# Mutating a minibinder against stage III sporulation protein AB

The target is stage III sporulation protein AB from Eubacteriales, possibly a single domain: MQQAAQCLPAQLRTTLHGLAHSEQIQCEEIRLRAGQPLTVTLRGRERLLSGREVMQEELEETLRRATAYSVHTFADSLRQGFVTVRGGHRIGVCGQTAVQEGHLLSYRHISSLNIRIARQIKGAAADALVQQIHTGDGLRSALFLAPPGRGKTTLLRDLARRLSDSGVRTALADERAELAALYEGKPQLDVGRHTDVIDGCPKAEAAMILVKTMSPQLVVLDEITSEADAQAAQYAAHCGTAVLASAHAWNLEDFLLRPLYRGLMEAQIFSHIFCIGADRQVSLVRQ

The starting binder has 63 residues: MEEEMKKLSKKLIEQAKKGEVDEEEYAKFFKLFMKYFMSGGSSEELKELIDEMDKLLQKIVKQ

Predicted structure:
């Protein structure tokens, strides 16, 4: 939270520093809405902070601080509705838009910002999980099932970090920049010492490039959402590269309801399928 | 002009890293950039932005 709060005007930072230390550590989002009090998200619930309403000028100052003289990156990412800042934090931008030929051209007025705090939990991948994937016989391809917000990305990042630090040549197809969060070419989150990263392009294309050019033992996809993603995972497997990926599903039965995922299972890419439960426990559901 | 804006932005970033651009100067540049961005990339607004970037860099060199 403290690193992300550096984008805020001083008065709003002071309001945040009034939170209990445990709440500051648990803060997931900081939201600015012009004409309303500052809010934070704690454990998935939005909480209004005491104090005055956020001023329109404070939205501008926040974006000004966040862009840190990076005009070109700012323009491109803003047309996608966000700004990524040092530390891997993401600022979502809402307001009245100007659209030309069906595409977002710019914002006529900005009405709110949402600072999503980048969080890394080292130790999210337990020793037992790492040992199930990296055995004496080699690496296993694994798929992680969970609904949104259950910590799939946090788990994949830490698993990749641990495998990479153990000497596994690791490649990340990090389309949305959530695993490594590259900023000026440098990972903002620890993804391990033997890791190569492509972000900013479709993850299927990134995975294909990585497998062809970086000789990875392991490729990580953040989430399989399309047939192209599934085909890229299959290509990597045919090249002898282990695959880690996630999918949006409550459990194995839910996963199999979608044709995309049934096809993925029939391709037999993944030797291990895990579920992340409500308590964030990781359990093997298919081997 | 977009190439010239990119060149000046790069120089301005370099000066900011050296501490040669204060918060007030950046605030002025930022406002002009947002005016350009919100206009949808207007050539008139781009020229104004480039002119201000030039002035700022010349002021820094003179100091």
């Amino acid at each position: 939270m403290q690193q992300a709060a550096q984008c805020l005007p001083a008065q709003l930072r002071t309001t945040l520093h009034g939170l209990a230390h445990s709440e500051q550590i648990q803060c997931e989002e900081i939201r600015l809405r012009a004409g309303q009090p500052l809010t934070v998200t704690l454990r998935g619930r939005e909480r209004l902070l005491s104090g005055r309403e956020v001023m329109q000028e404070e939205l501008e100052e926040t974006l000004r601080r966040a862009t840190a003289y990076s005009v070109h990156t700012f323009a491109d990412s803003l047309r996608q509705g966000f700004v990524t800042v040092r530390g891997g934090h993401r600022i979502g931008v809402c307001g009245q838009t100007a659209v030309q030929e069906g595409h977002l051209l710019s914002y006529r007025h900005i009405s709110s910002l949402n600072i999503r705090i980048a969080r890394q939990i080292k130790g999210a991948a337990a020793d037992a999980l790492v040992q199930q994937i990296h055995t004496g016989d080699g690496l296993r391809s694994a798929l992680f099932l969970a609904p949104p917000g259950r910590g799939k990305t946090t788990l994949l990042r830490d698993l990749a970090r641990r495998l990479s630090d153990s000497g596994v040549r690791t490649a990340l197809a990090d389309e949305r920049a959530e695993l490594a969060a590259l900023y000026e070419g440098k990972p903002q989150l620890d993804v391990g010492r033997h890791t190569d990263v492509i972000d900013g392009c479709p993850k299927a294309e990134a995975a294909m490039i990585l497998v062809k050019t970086m000789s990875p033992q392991l490729v990580v996809l953040d989430e399989i959402t399309s047939e192209a993603d599934a085909q890229a995972a299959q290509y990597a497997a045919h090249c002898g590269t282990a695959v880690l990926a996630s999918a949006h599903a409550w459990n194995l039965e839910d996963f199999l309801l979608r044709p995309l995922y049934r096809g993925l299972m029939e391709a037999q890419i993944f030797s291990h399928i895990f579920c992340i439960g409500a308590d964030r426990q990781v359990s093997l559901v298919r081997q | 002009m977009e190439e010239e804006m990119k060149k000046l932005s790069k120089k301005l970033i370099e000066q900011a890293k050296k501490g040669e651009v204060d918060e007030e100067e950046y605030a002025k540049f930022f406002k002009l950039f947002m005016k350009y961005f919100m206009s949808g990339g207007s050539s008139e607004e781009l020229k104004e932005l480039i002119d201000e970037m030039d002035k700022l860099l010349q002021k820094i060199v003179k100091q």

The site spans the target's helical and loop residues from Glu60 to Arg79 and strand residues between Leu105 and Ile110. The binder meets it mainly with its first two helices. All structures and binding effects here are computed, not measured.

Each variant is compared with the parent sequence, the best design so far. Residues numbered 60 or higher below are the target's; the rest are the binder's.

## I13A

What does shortening Ile13 in helix 1 do?

Prediction: The variant ranks better and becomes the parent sequence. Both side chains only graze target Tyr69 and Ser70, but binder Ser9 gains hydrogen bonds to target His72. Less bulk may let the helix settle closer.

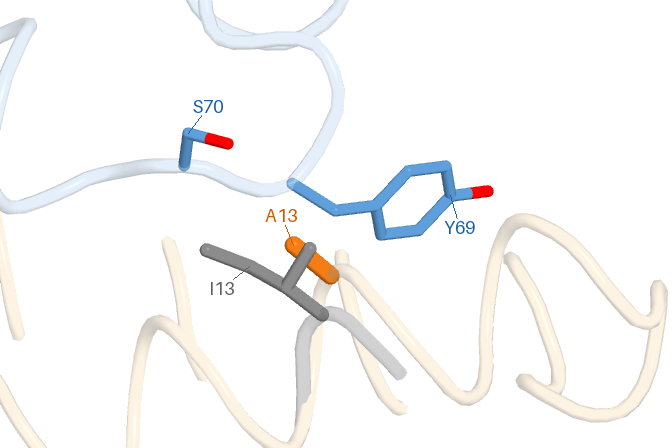
I13A beside target Tyr69 and Ser70, with the old side chain gray, the new orange and target residues blue. Dashes in these pictures mark polar contacts in a single prediction; the text goes by what most predictions agree on, which may be fewer bonds.

## Y26H, F29Y, M38I

What follows from these three mutations in helix 2?

Prediction: The effect is negative, with no reliable binding pose. In the parent, Tyr26 hydrogen-bonds to target Thr67, Phe29 rests on Val71, and Met38 meets Tyr107 and Ile110. No single mutation can be blamed.

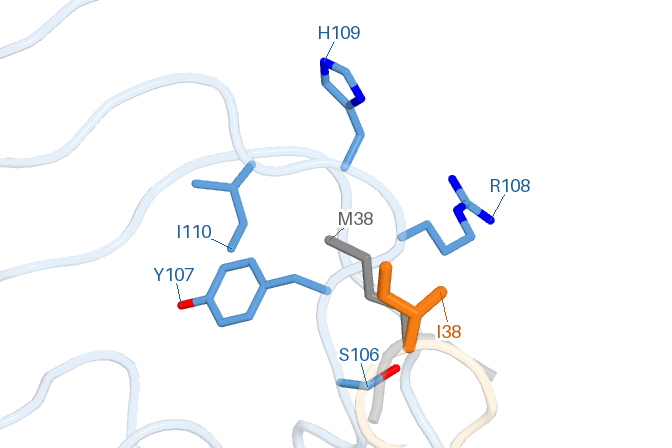
M38I, laid onto the parent's pose, near target Tyr107 and Ile110.

## L12S

How does serine fare in place of Leu12 in helix 1?

Prediction: It comes out behind. Leu12 hardly reaches target Tyr69, whereas serine hydrogen-bonds to its backbone. The contacts do not explain the loss; leucine may support the binder's fold.

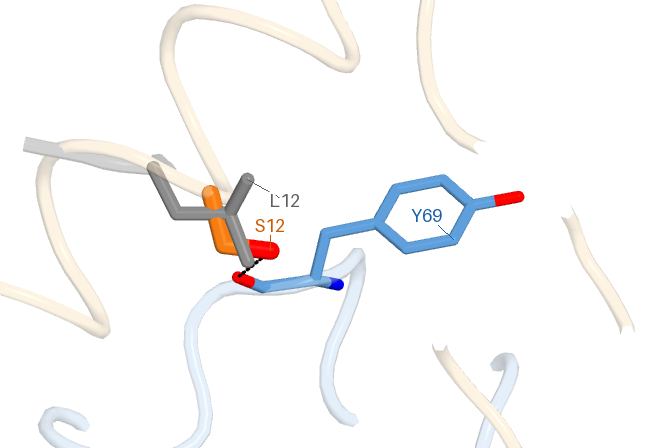
L12S beside target Tyr69.

## K10R, A27T, F29W

What happens when helices 1 and 2 receive these larger side chains?

Prediction: Predicted affinity rises sharply, and all three carry forward. Arg10 keeps the contact with target His72, Trp29 offers Val71 a broader ring, and Thr27 adds a hydrogen bond to Arg64. Binder Lys6 also gains a salt bridge with Asp76. The credit cannot be divided.

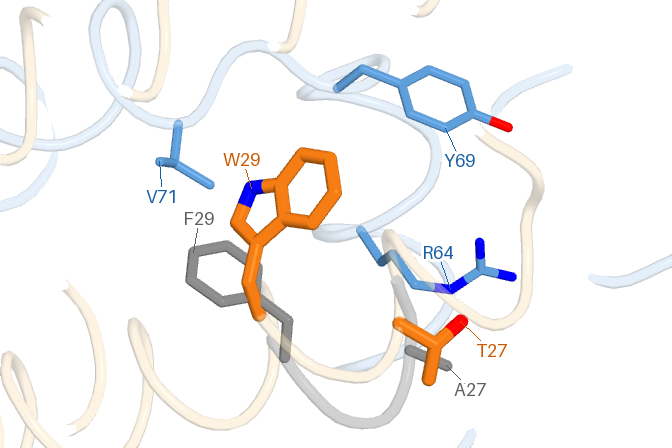
A27T and F29W with target Arg64, Tyr69 and Val71.

## D22S, T27A, L46A

What if Ala27 returns, alongside mutations in the first loop and helix 3?

Prediction: The variant comes out ahead and is the new parent sequence. Position 22 still just brushes target Tyr69, and position 46 makes no lasting contact. Ala27 gives up the hydrogen bond to Arg64, which therefore seems dispensable. Meanwhile, binder Phe30 gains packing against Thr67 and Val71, and Phe37's backbone bonds to Ser106.

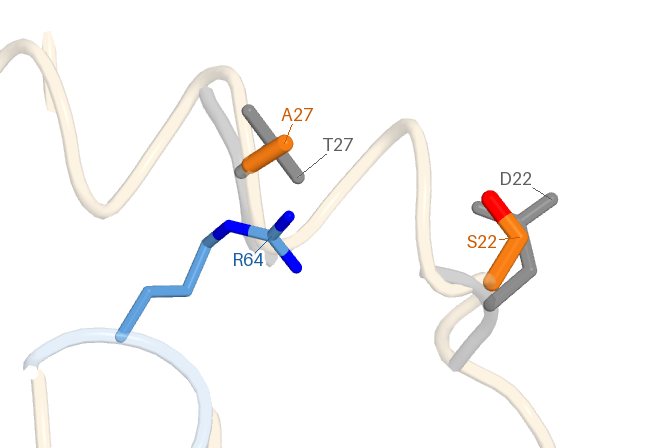
T27A and D22S, with target Arg64.

## M5F, A27R, F30Y

How do these bulkier residues in helices 1 and 2 fare?

Prediction: The variant ranks far worse. Phe5 reaches target His72 and Arg27 stays against Arg64, but Tyr30 loses phenylalanine's contacts with Glu60, Leu63 and Thr67. The added hydroxyl may fit poorly, or the neighboring arginines may repel.

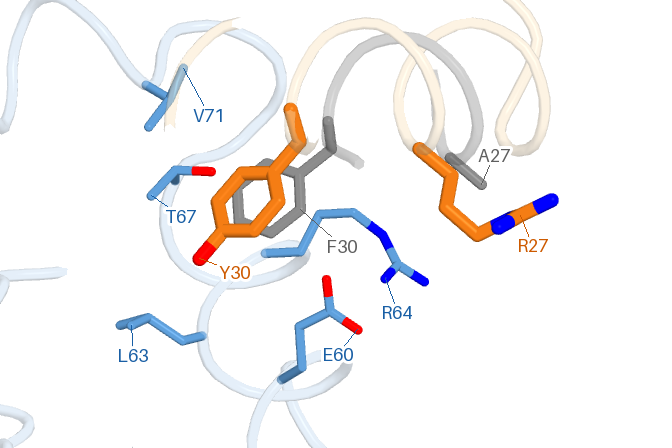
F30Y and A27R with target Glu60, Leu63, Arg64, Thr67 and Val71.

## F37Y

What does a hydroxyl on Phe37, late in helix 2, do?

Prediction: It is predicted to destabilize the complex greatly. Tyrosine hydrogen-bonds to target Leu78's backbone but loses the Arg79 contact and the backbone bond to Ser106. Binder Ser9 also loses its hydrogen bonds, suggesting that the whole binder shifts.

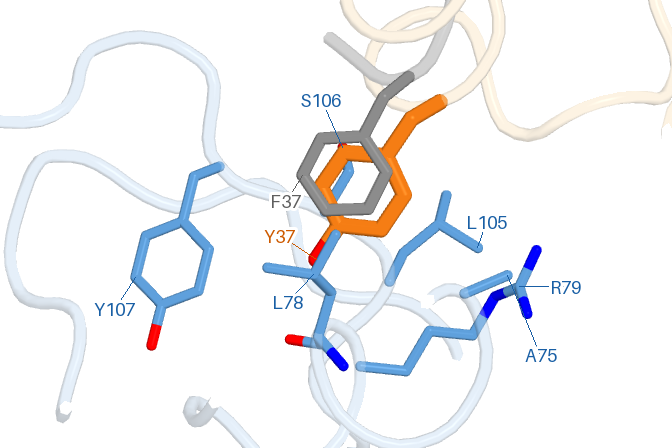
F37Y among target Leu78, Arg79, Ser106 and Tyr107.

## F30W, F33L, F37M

What if three phenylalanines along helix 2 change together?

Prediction: The effect is strongly negative. All three replacements touch target Phe74, while positions 30 and 33 leave Val71 and position 37 leaves Arg79 and Tyr107. The new shapes appear to seat the helix differently.

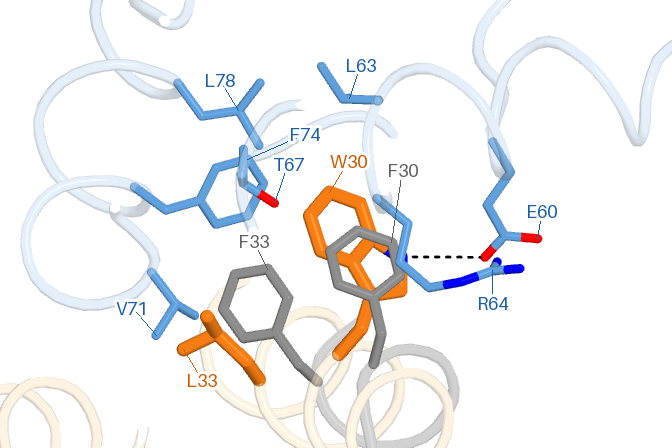
F30W and F33L near target Leu63, Val71, Phe74 and Leu78.

## K6R

How does arginine compare with Lys6 in helix 1?

Prediction: Predicted affinity falls steeply. Lysine lies against target His72 and forms a salt bridge with Asp76. Arginine loses the bridge and only skims His72, and Ser9's hydrogen bonds disappear. Side-chain shape seems to matter as well as charge.

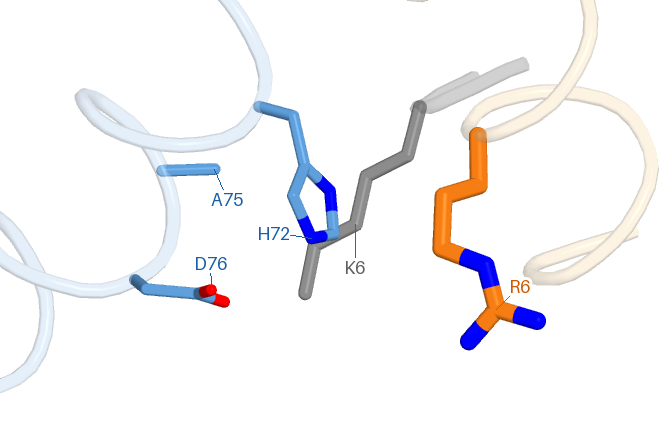
K6R near target His72 and Asp76.

## Y26V, F37Y, M38Y

What happens when helix 2 loses one tyrosine and gains two?

Prediction: The variant falls far behind, without a dependable pose. Valine cannot supply Tyr26's ring or hydroxyl, and F37Y is already unfavorable alone. The effect of replacing Met38, which touches target Ile110, cannot be separated.

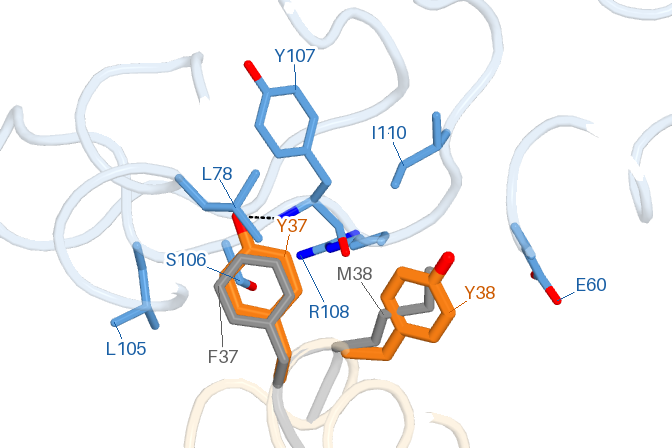
F37Y and M38Y near target Leu78, Tyr107 and Ile110.

## F30W

What does tryptophan at position 30 do alone?

Prediction: It ranks worse. The larger ring keeps target Leu63, Arg64, Thr67 and Val71 but loses Glu60. Farther along, binder Met34, Phe37 and Met38 also lose contacts, so the extra bulk may nudge the helix away.

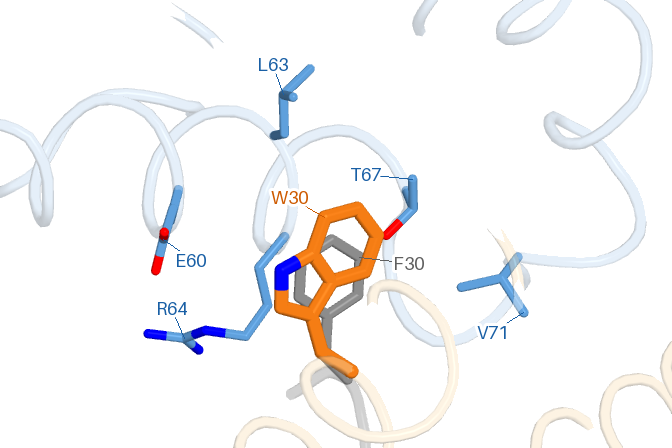
F30W with target Glu60, Leu63, Arg64, Thr67 and Val71.

## K6L, K31L, M38Q

What comes of swapping two lysines for leucine and Met38 for glutamine?

Prediction: The effect is heavily negative. Leu6 retains target His72 but cannot pair with Asp76, and Ser9's hydrogen bonds vanish. Position 31 loses only a marginal contact with Glu60. Gln38 trades Ile110 packing for hydrogen bonds to Ser106 and Arg108, which apparently do not compensate.

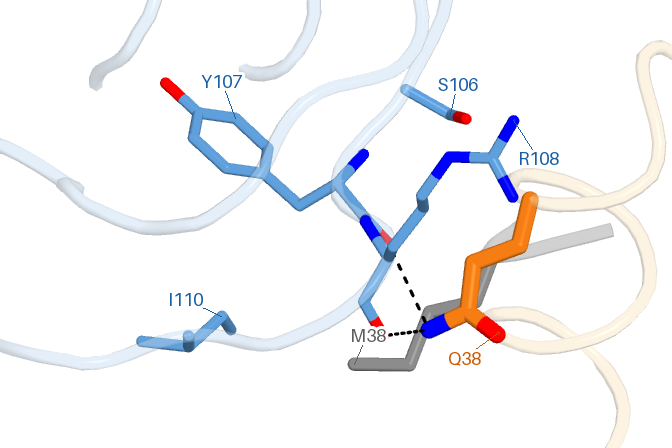
M38Q beside target Ser106, Tyr107, Arg108 and Ile110.

## F30K

How does lysine fare at position 30?

Prediction: It ranks far worse, and no credible pose emerges. A flexible, charged chain probably cannot replace a flat ring against target Leu63 and Val71, even with acidic Glu60 nearby.

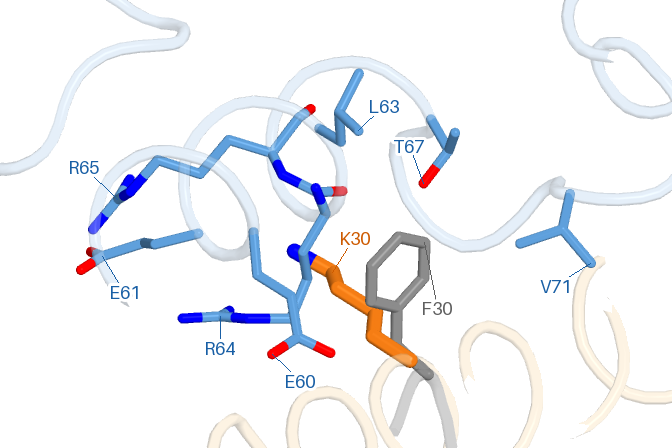
F30K, laid onto the parent's pose, near target Glu60, Leu63, Arg64 and Val71.

## E2D, F30L, M34R

What follows from shortening Glu2 and replacing two nonpolar residues in helix 2?

Prediction: Predicted affinity drops sharply, leaving the pose uncertain. The mutations put at risk Glu2's salt bridge with target Arg79, Phe30's broad packing and Met34's contact with Glu60. Their separate effects are unknown.

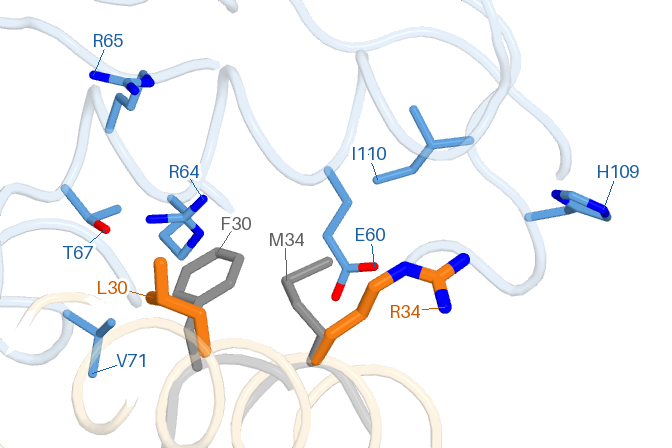
F30L and M34R, laid onto the parent's pose, near target Glu60, Arg64 and Val71.

## K6G, S9M, E23Q

What do two mutations in helix 1 and one early in helix 2 do?

Prediction: They are predicted to destabilize the complex severely. Neither Gly6 nor Met9 holds a target contact, so their predecessors' bonds to Val71, His72 and Asp76 are gone. This likely matters more than position 23, which remains marginal near Arg64.

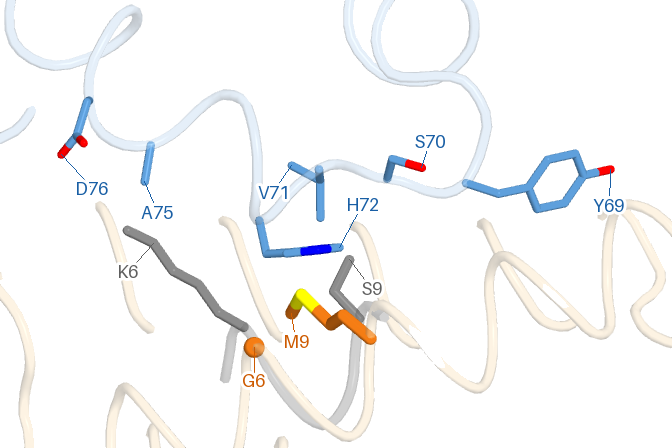
S9M and K6G near target Val71, His72 and Asp76.

## S9V, F30W, F37M

What if valine replaces Ser9 while Phe30 and Phe37 also change?

Prediction: The variant comes out far behind. Val9 touches target Val71 and His72 but lacks serine's hydrogen-bonding hydroxyl. Trp30 keeps only Leu63 and Arg64, and Met37 loses the strand residues Ser106 and Tyr107. Any of these losses may contribute.

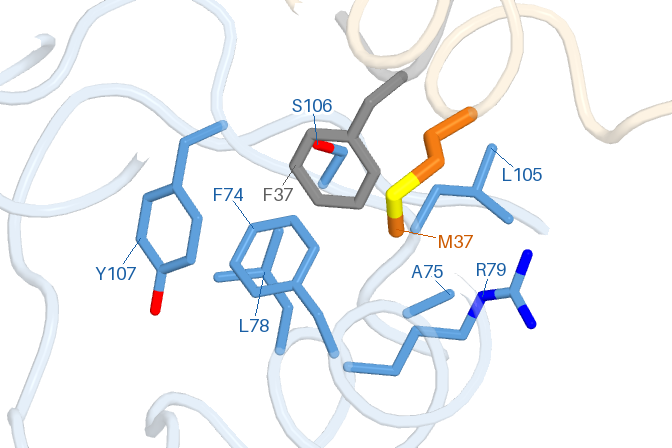
F37M near target Ala75, Leu78, Ser106 and Tyr107.

## Y26Q

How does glutamine compare with Tyr26 in helix 2?

Prediction: The effect is strongly negative, with no trustworthy pose. Tyrosine lies against target Arg64, Ala68 and Tyr69 while hydrogen-bonding to Thr67 and Tyr69's backbone. Glutamine can form hydrogen bonds too, but presumably lacks the necessary reach and flat surface.

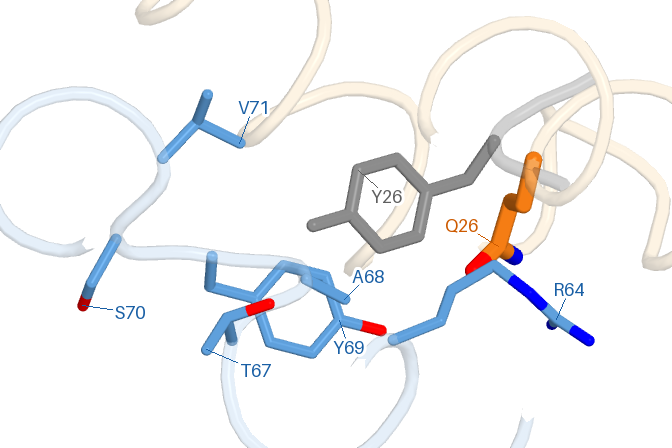
Y26Q, laid onto the parent's pose, near target Arg64, Thr67, Ala68 and Tyr69.

## The final design

The best design carries K10R, I13A, D22S, F29W and L46A. It ranks far better than the start and has a confidently predicted interface: MEEEMKKLSRKLAEQAKKGEVSEEEYAKWFKLFMKYFMSGGSSEEAKELIDEMDKLLQKIVKQ

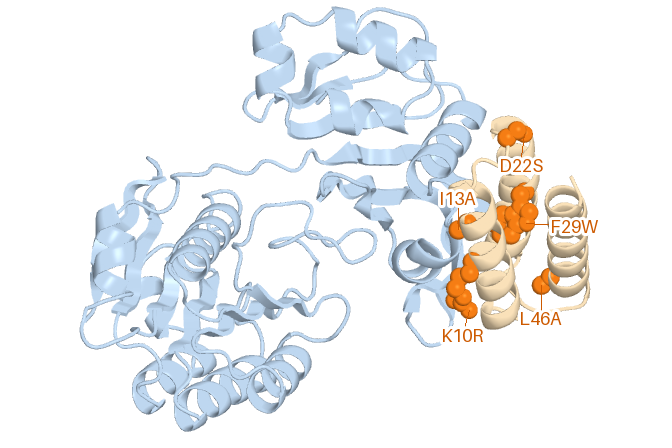
The final complex, with the target pale blue, the binder pale orange and side chains that differ from the start as orange spheres.

## What does this target want from a binder?

The predictions favor an aromatic face on binder helix 2: Tyr26 against the target's Thr67–Tyr69 segment, Phe30 against Leu63, Arg64 and Val71, and Phe37 against Leu78 and the neighboring strand. Trp29 and Phe33 add cover over Val71, and Met38 meets Ile110, though none of these three is tested alone.

On helix 1, they favor Lys6 paired with target Asp76, a small hydroxyl-bearing Ser9 bonded to Val71 and His72, leucine over serine at position 12, and alanine over isoleucine at 13.

They disfavor removing the ring at 26, enlarging or charging Phe30, adding a hydroxyl to Phe37, and replacing Lys6, even with arginine. A new hydrogen bond alone is no promise of better predicted binding, as L12S and F37Y show.